# Minibinder variants against a bacterial core-binding (CB) domain-containing protein

Target sequence: MDKSPEASAEQAAVTIDAVLAEFLADQKKRLKPTTVRKYNTIVELLGAYLDGYGAQYLDEQESALFDRLYDAQGDAHREFCQIFGPDKIPPGIGEFLNYFMIRKVACGKDMMKAAGTVTRKLGQWLQERGYLEPQAAASMTQHGTAAAKTLPLLEDLARMLADYVEAHPVDCGEVLEDHFTIEAVEPGLLRLSPFSEFDEMTVPVSRKISNACHEGLTISGAIGVTTKGWRLVEVWNVYP

Starting binder sequence: MRKRSEKKYLVYTEFNDDGKERKELVRLKSYGRMKRYAQEMTERDNSTFVFAVMLRVEGDKEEILQYKSLKLNR

Predicted complex (target, then binder):
Amino acid sequence: MDKSPEASAEQAAVTIDAVLAEFLADQKKRLKPTTVRKYNTIVELLGAYLDGYGAQYLDEQESALFDRLYDAQGDAHREFCQIFGPDKIPPGIGEFLNYFMIRKVACGKDMMKAAGTVTRKLGQWLQERGYLEPQAAASMTQHGTAAAKTLPLLEDLARMLADYVEAHPVDCGEVLEDHFTIEAVEPGLLRLSPFSEFDEMTVPVSRKISNACHEGLTISGAIGVTTKGWRLVEVWNVYP
Amino acid sequence: MRKRSEKKYLVYTEFNDDGKERKELVRLKSYGRMKRYAQEMTERDNSTFVFAVMLRVEGDKEEILQYKSLKLNR
Repeated sequence: MDKSPEASAEQAAVTIDAVLAEFLADQKKRLKPTTVRKYNTIVELLGAYLDGYGAQYLDEQESALFDRLYDAQGDAHREFCQIFGPDKIPPGIGEFLNYFMIRKVACGKDMMKAAGTVTRKLGQWLQERGYLEPQAAASMTQHGTAAAKTLPLLEDLARMLADYVEAHPVDCGEVLEDHFTIEAVEPGLLRLSPFSEFDEMTVPVSRKISNACHEGLTISGAIGVTTKGWRLVEVWNVYP
Repeated sequence: MRKRSEKKYLVYTEFNDDGKERKELVRLKSYGRMKRYAQEMTERDNSTFVFAVMLRVEGDKEEILQYKSLKLNR
């Protein structure tokens, strides 16, 4: 006899794929075609995110189910969004918006704002349809609302920093490539804390850049030391 | 700290011109320029565009930074 049903996870009766398709169909009834294209794009990116990263939030039994179905051959093969239901959407929403959209997707400010807006609308819709408990839906709407405001600003800041570095080339032989937390901001100066070390470094930036920064932001890139101190060498992304 | 090394930043783009696949590879001078170029490609109202991929190459290491524009011609 096989293992007890109570010890095994089961496929969802209503999958994430089905729910996302239902959401898009409902939105198409009320939205202009250009807005529908934005919704389609964000929903497809969310599905891709969940298919690639959603398994990290599974418990042991759910992970065993995922491994069996994902490793299955032919028509038995299933992706994460074909296995699990809408209750598996909220746990990764912060990572989707604040990491995946920034690091894995290169889109403009309008689409970054749309990622936040669509996530908010999806959370509200999932709650209205009974697919999510109120607290889980609230988590989605809070992340989406915040991201709609912050992601476009962080895209602008990353661009300003990249432009600054290009305009101020640094001649140094060694660099520290890392993620740097902004620990303090003064006019024209950022105090940075690399993930890999306990030491902090102060680097010059333009006053326009420091005015756009606040404590807690993370910059990915590289710094190097010169006879005048530490300098930004490369800037890749800025994260909340 | 480590020795500063040369990086190559590339954008690979695929198009579909009436069923014919067309590929482009563009080298950009910096990460920021690469990202800006890829962003612009995905924001165009272009019926032939399929997707773009950002690539960073450093020595023997290659990093693929995925990016897609979805469903333009359906």

All structures and binding outcomes below were predicted by computation, and none was measured experimentally.

## Trial 1: Met1Tyr/Gln39Tyr/Glu63Tyr/Leu70Asn

Introducing Met1Tyr/Gln39Tyr/Glu63Tyr/Leu70Asn had little effect on predicted binding. Tyr1, in the binder's N-terminal loop, still lay against target Glu174, Leu176 and Trp230. In the helix, Tyr39 traded hydrogen bonds with target Cys107 and Glu155 for packing along Ala106 to Gly108. On strand 4, Tyr63 replaced a salt bridge to target Arg103 with a backbone hydrogen bond, and Asn70 made no lasting contact. Gains and losses may have cancelled, and the starting sequence remained the working design.

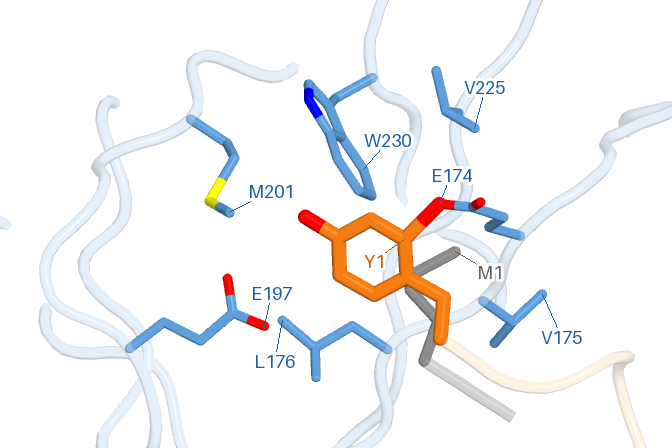
Met1Tyr near target Glu174, Leu176 and Trp230, with the old side chain gray, the new one orange and target residues blue. Only one of the repeated predictions is pictured each time, with dashes for its possible hydrogen bonds; the text follows the consensus of the predictions, so the two can differ.

## Trial 2: Lys35Glu

Lys35Glu appeared highly detrimental to predicted binding and was discarded. Lys35, in the binder's helix, had formed a salt bridge with target Glu155 and a hydrogen bond with Asn237. The variant had no reliable binding pose, plausibly because an attraction to Glu155 had become a repulsion.

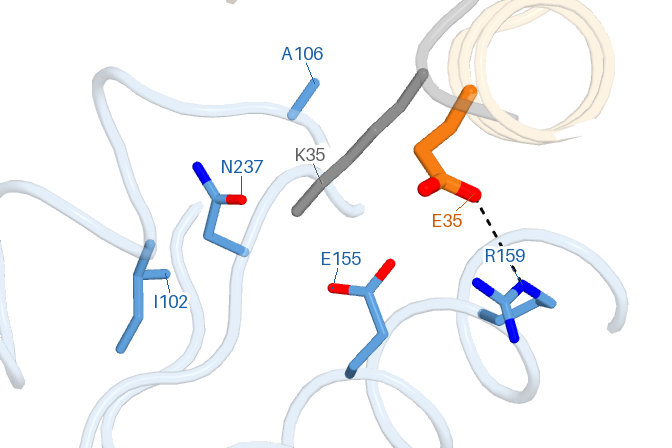
Lys35Glu with target Glu155, Arg159 and Asn237.

## Trial 3: Lys3Glu/Lys35Tyr/Ala38Met/Tyr67Ile

Lys3Glu/Lys35Tyr/Ala38Met/Tyr67Ile was computed to be strongly unfavorable for binding and was rejected. No dependable complex emerged. Binder Lys3, Ala38 and Tyr67 had only grazed the target, so the renewed loss of the Lys35 salt bridge was the likeliest cause, although it was not isolated here.

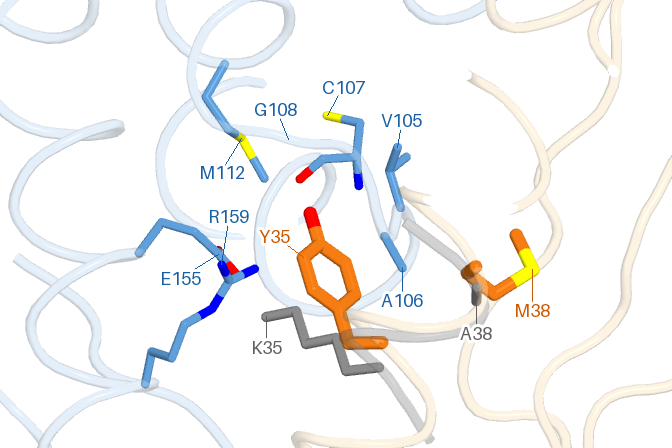
Lys35Tyr/Ala38Met overlaid on the earlier design's pose, near target Ala106 and Glu155.

## Trial 4: Met1Arg/Ala38Lys/Leu65Ala/Leu70Phe

The predicted affinity of Met1Arg/Ala38Lys/Leu65Ala/Leu70Phe fell far behind that of the working design, which was retained. The variant's position on the target was uncertain. Binder Met1 had rested on target Val175, Leu176 and Trp230, a nonpolar patch that may accept a charge poorly. The other changes affected marginal contacts but could also have contributed.

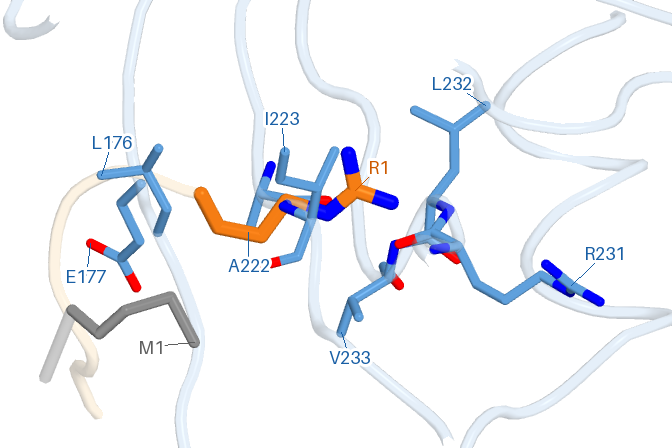
Met1Arg overlaid on the earlier design's pose, near target Leu176, Glu177 and Val233.

## Trial 5: Lys7Asn/Ala38Tyr/Glu63Gln/Lys71Arg

Lys7Asn/Ala38Tyr/Glu63Gln/Lys71Arg was predicted to be a much poorer binder and was dropped. It could not be placed reliably. The changes removed the charges pairing Lys7, on binder strand 1, with target Glu177 and Glu234, and binder Glu63 with target Arg103. The latter pair had seemed dispensable in trial 1, which cast suspicion on Asn7, or on the bulk of Tyr38 beside target Ala106.

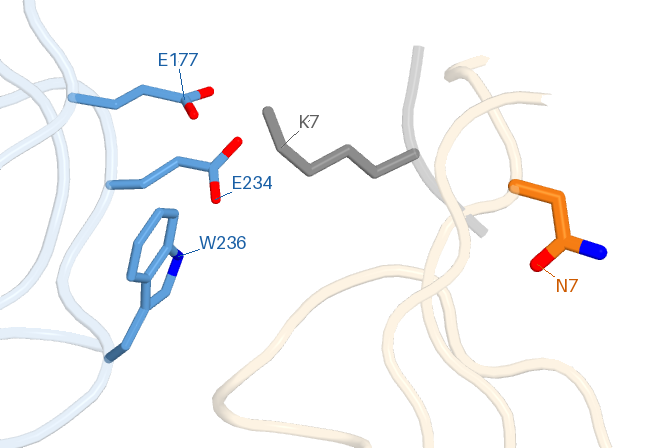
Lys7Asn overlaid on the earlier design's pose, with target Glu177, Glu234 and Trp236.

## Trial 6: Met1Lys/Lys3His/Arg4Val/Gln39Tyr

Introducing Met1Lys/Lys3His/Arg4Val/Gln39Tyr severely impaired predicted binding, and the set was not kept. No convincing pose was found. Binder position 1 again brought a charge to the nonpolar patch, while Val4 could not reproduce Arg4's hydrogen bond to the backbone of target Val170. Tyr39 had been tolerated in trial 1, pointing tentatively to the N-terminal changes.

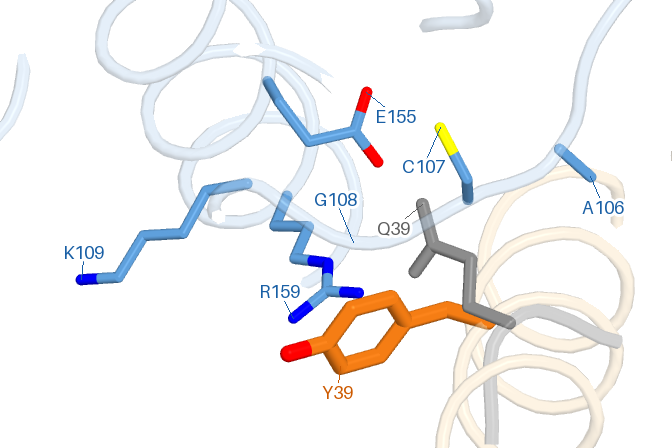
Gln39Tyr with target Ala106, Cys107, Gly108 and Glu155.

## Trial 7: Tyr31Leu

Tyr31Leu appeared very damaging to predicted binding and was discarded. Tyr31, in the binder's helix, had leaned on target Trp236 and hydrogen-bonded to Asn237. Leucine offers neither an aromatic ring nor a hydroxyl, which may explain why the variant lacked a well-defined pose.

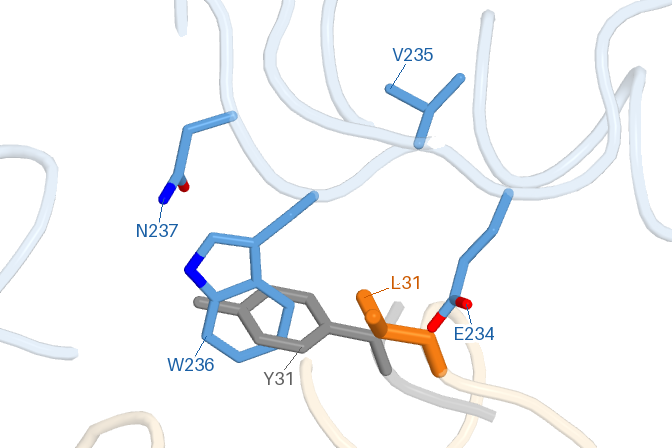
Tyr31Leu beside target Trp236 and Asn237.

## Trial 8: Arg2Tyr/Thr42Ile/Met54Phe/Gln66Asp

Arg2Tyr/Thr42Ile/Met54Phe/Gln66Asp was strongly unfavorable for modelled binding, gave no trustworthy complex and was rejected. Binder Arg2 had bonded backbone to backbone with target Val175 and formed a salt bridge with Glu177, which tyrosine cannot do. Binder Met54 had contacted target Ala106, with Thr42 and Gln66 brushing the same loop region. No single change could be held responsible.

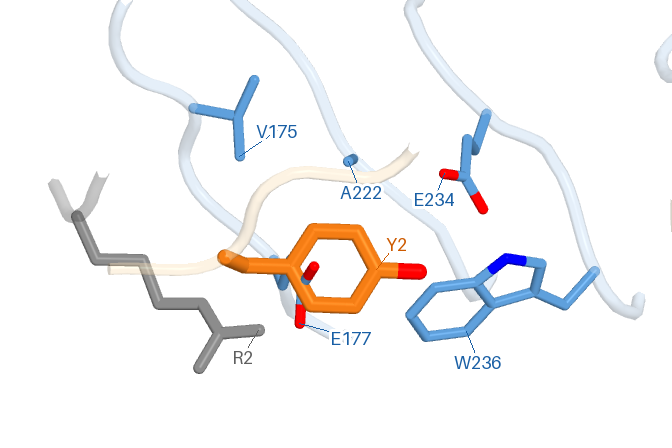
Arg2Tyr overlaid on the earlier design's pose, near target Val175 and Glu177.

## Trial 9: Tyr67Glu

The predicted affinity of Tyr67Glu came out ahead, and this variant became the working design. Tyr67, on binder strand 4, had only skimmed target Lys104 to Ala106. Glu67 lay against Lys104 and hydrogen-bonded to target Tyr53, while binder Lys35 gained a hydrogen bond to the backbone of target Ile102. Closer seating of the strand probably accounted for the gain.

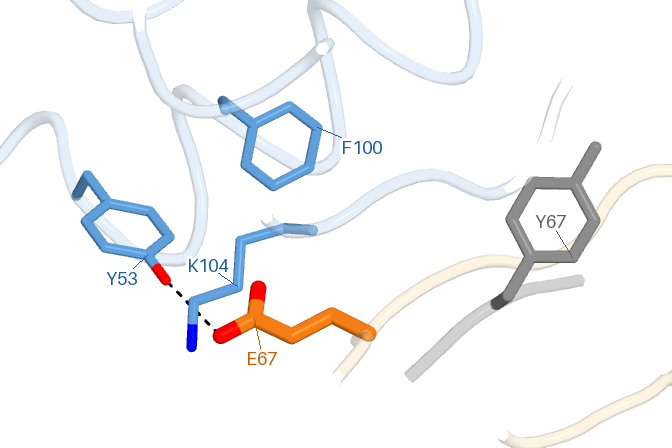
Tyr67Glu with target Tyr53, Phe100 and Lys104, the old binder overlaid on the new pose.

## Trial 10: Lys3Pro

Lys3Pro was predicted to be a neutral change and was not adopted. Both residues made only glancing contact with target Gly173 and Glu174, suggesting that this binder loop side chain contributed little.

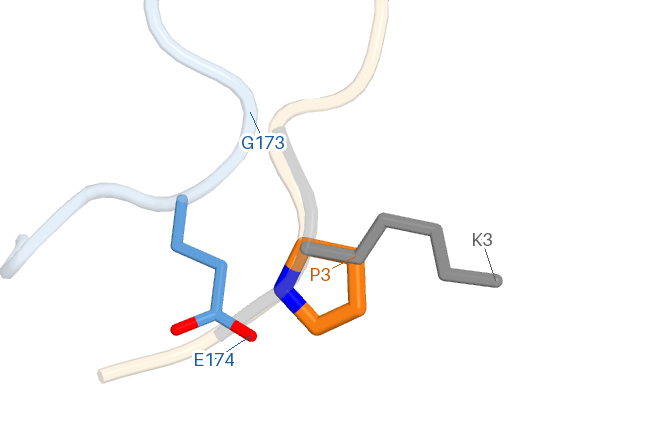
Lys3Pro next to target Gly173 and Glu174.

## Trial 11: Lys68Trp

Introducing Lys68Trp greatly weakened predicted binding, so lysine was retained. Lys68, on binder strand 4, had made no persistent contact, whereas Trp68 packed against target Leu45, Val105 and Ala106. However, binder Met1 lost target Leu176, and binder Lys35 lost its bond to Ile102. The large ring may have shifted the binder, although these contacts did not fully explain so large a decline.

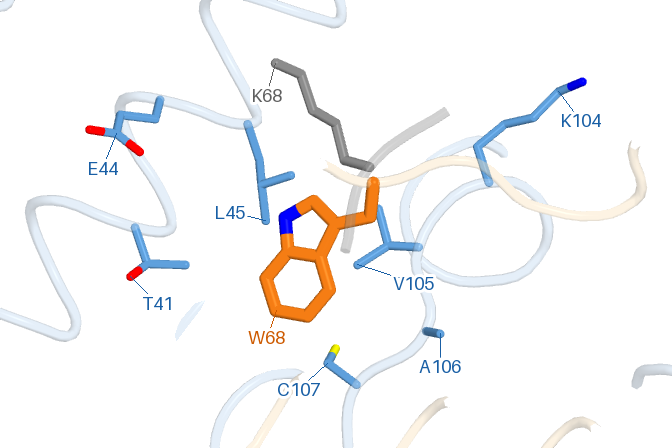
Lys68Trp with target Leu45, Val105 and Ala106.

## Trial 12: Glu67Phe

Glu67Phe appeared inconsequential for predicted binding, and glutamate stayed. Binder Phe67 gave up the hydrogen bond to target Tyr53 but contacted Ala48, Phe100 and Lys104, and bonded to the Lys104 backbone. Binder Leu70 lost touch with target Leu45. Polar bonding and nonpolar packing thus seemed comparable ways of seating this strand.

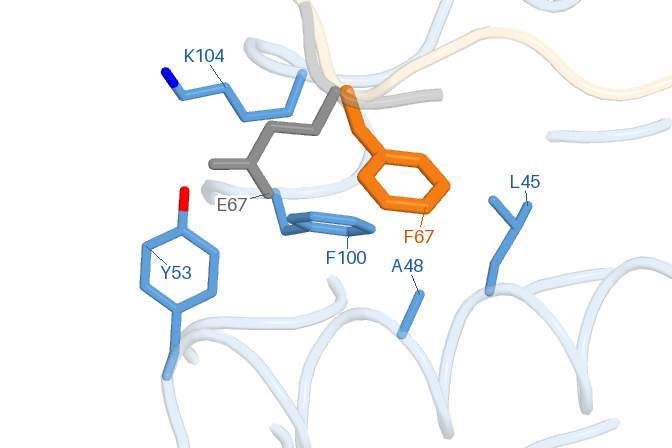
Glu67Phe among target Ala48, Tyr53, Phe100 and Lys104.

## Trial 13: Tyr31Ser/Arg56Leu/Glu58Lys/Leu65Trp

Tyr31Ser/Arg56Leu/Glu58Lys/Leu65Trp was computed to be highly unfavorable for binding and was dropped. No reliable pose resulted, even though the changes on binder strand 3 removed like-charge pairings of Arg56 with target Arg103 and of Glu58 with target Glu177. Losing the Tyr31 ring from target Trp236 may have sufficed, as in trial 7, but Trp65 could also have crowded Arg103.

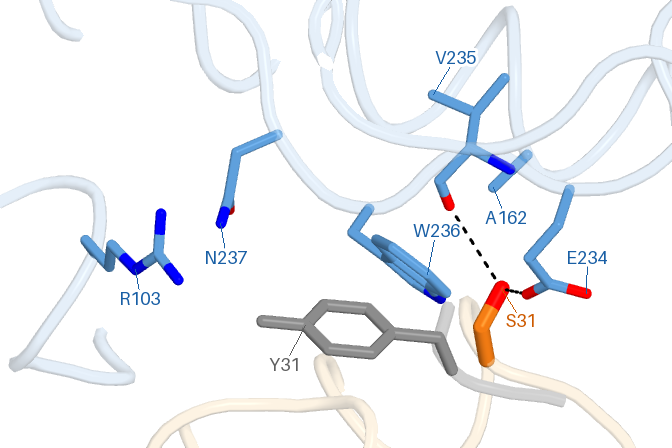
Tyr31Ser near target Trp236 and Asn237.

## Trial 14: Arg36Gln/Met41Gln/Gln66Glu/Glu67Tyr

The predicted affinity of Arg36Gln/Met41Gln/Gln66Glu/Glu67Tyr was about even with that of the working design, which was kept. In the binder's helix, Gln36 lost a salt bridge to target Asp163 but replaced a like-charge approach to Arg159 with a hydrogen bond, a potentially balanced exchange. Position 41 made no steady contact. Binder Glu66 still lay on target Lys104, and Tyr67 now engaged Phe100 and Lys104 much as Phe67 had.

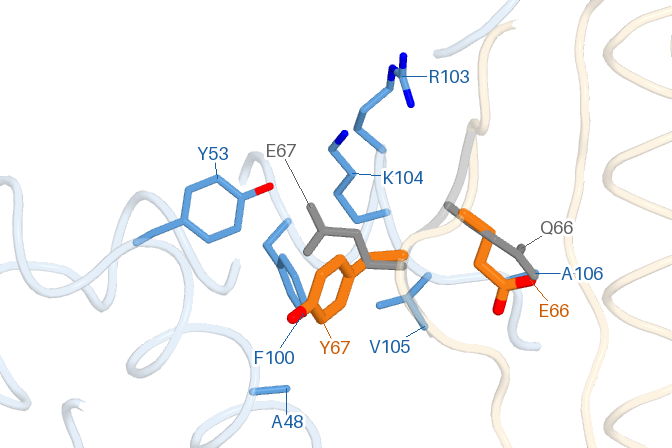
Glu67Tyr/Gln66Glu with target Phe100, Arg103 and Lys104.

## Trial 15: Arg4Tyr/Arg33Glu/Glu67Tyr/Leu70Gln

Arg4Tyr/Arg33Glu/Glu67Tyr/Leu70Gln was predicted to be a worse binder and was rejected. Glu33, in the binder's helix, turned a salt bridge with target Glu166 into a like-charge pairing, a plausible but unisolated cause. Binder Tyr4 kept the backbone bond to target Gly173 but lost the bond to Val170. Binder Tyr67 lacked the bond to target Tyr53, and Gln70 no longer rested on Leu45.

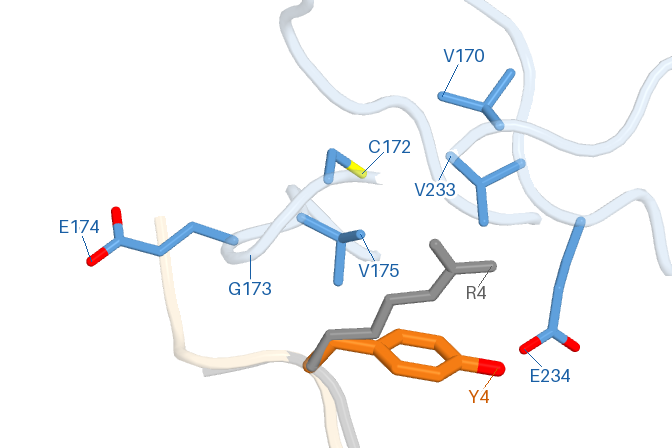
Arg4Tyr with target Val170, Gly173, Val175 and Val233.

## Trial 16: Met1Leu/Lys3Pro/Arg4Val/Gln66Glu

Introducing Met1Leu/Lys3Pro/Arg4Val/Gln66Glu greatly improved predicted binding, and this variant became the working design. Binder Leu1 covered the same patch as methionine, and Val4 kept the backbone bond to target Gly173 while relinquishing Val170. Binder Glu66 moved from target Lys104 to form a salt bridge with Arg103 and a hydrogen bond with Asn237. Binder Thr42 and Met54 gained packing on target Ala106 and Trp236, respectively.

Pro3 had been neutral alone, and Glu66 had lacked these bonds in trial 14, so the gain may have depended on the combination.

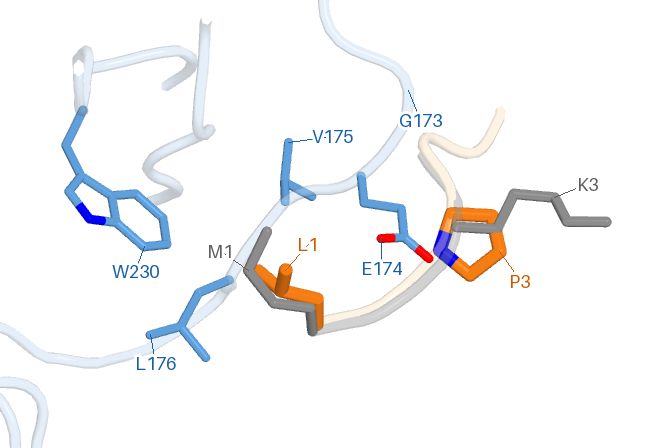
Met1Leu/Lys3Pro along target Gly173 to Leu176 and Trp230.

## Trial 17: Arg36Ala

Arg36Ala appeared highly detrimental to predicted binding and was discarded. Alanine relieved the like-charge pairing with target Arg159 but lost the Asp163 salt bridge and nearly all packing on Arg159. Binder Thr42 also left target Ala106. Because Gln36 had been tolerated within trial 14, the position seemed to need a long polar side chain more than a positive charge.

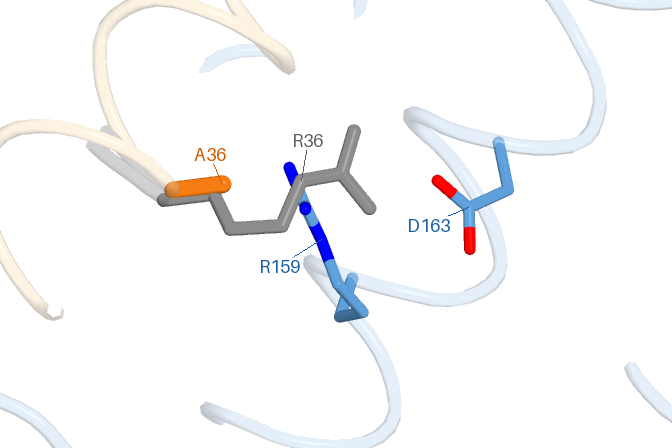
Arg36Ala opposite target Arg159 and Asp163.

## Trial 18: Ala38Gln/Arg56Leu/Glu66Asp/Lys68Tyr

Ala38Gln/Arg56Leu/Glu66Asp/Lys68Tyr was strongly unfavorable for modelled binding, yielded no dependable pose and was rejected. In the working design, binder Arg56 now paired with target Glu177, and binder Lys68 hydrogen-bonded to target Asn237 and the Ile102 backbone. Both were replaced, and the shorter Asp66 may not have reached target Arg103. Gln38 also added bulk beside target Ala106, so the causes could not be separated.

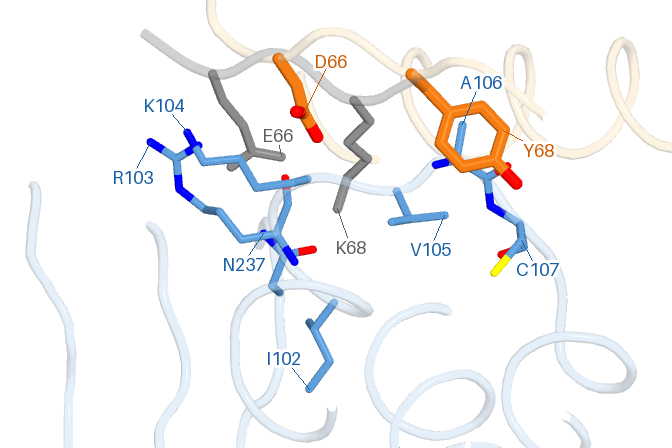
Lys68Tyr/Glu66Asp overlaid on the earlier design's pose, near target Ile102, Arg103 and Asn237.

## Final design

The best design came from trial 16 and carried Met1Leu/Lys3Pro/Arg4Val/Gln66Glu/Tyr67Glu. It was predicted to bind far better than the starting sequence, with a confidently modelled interface.

Final binder sequence: LRPVSEKKYLVYTEFNDDGKERKELVRLKSYGRMKRYAQEMTERDNSTFVFAVMLRVEGDKEEILEEKSLKLNR

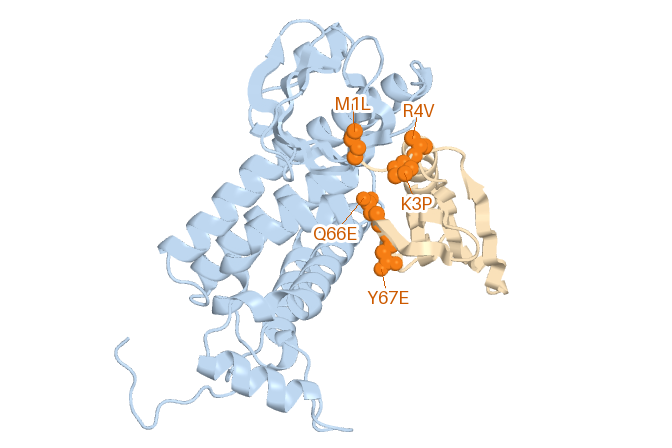
The final complex, with the target pale blue, the binder pale orange and side chains differing from the start as orange spheres.

## Features favored by the predictions

Single changes gave the clearest evidence, chiefly in the binder's helix. The predictions favored aromatic Tyr31 against target Trp236 and Asn237, positive Lys35 opposite Glu155, and a long polar residue at 36 beside Arg159 and Asp163. They also favored Lys68 over a bulky aromatic, and glutamate or phenylalanine at 67 near target Lys104, although Glu67 was not among the final model's main contacts.

Combined changes suggested an uncharged, hydrophobic residue at binder position 1 on target Leu176 and Trp230, with the backbone of positions 2 and 4 bonded to Val175 and Gly173. They also supported basic residues at 7 and 33 facing target Glu177, Glu234 and Glu166, and glutamate at 66 reaching Arg103 and Asn237.

The predictions argued against acidic residues opposite target Glu155 or Glu166, a positive side chain at binder position 1, loss of the ring at 31 and alanine at 36. Every enlargement of binder Ala38 also fared badly, though always alongside other changes.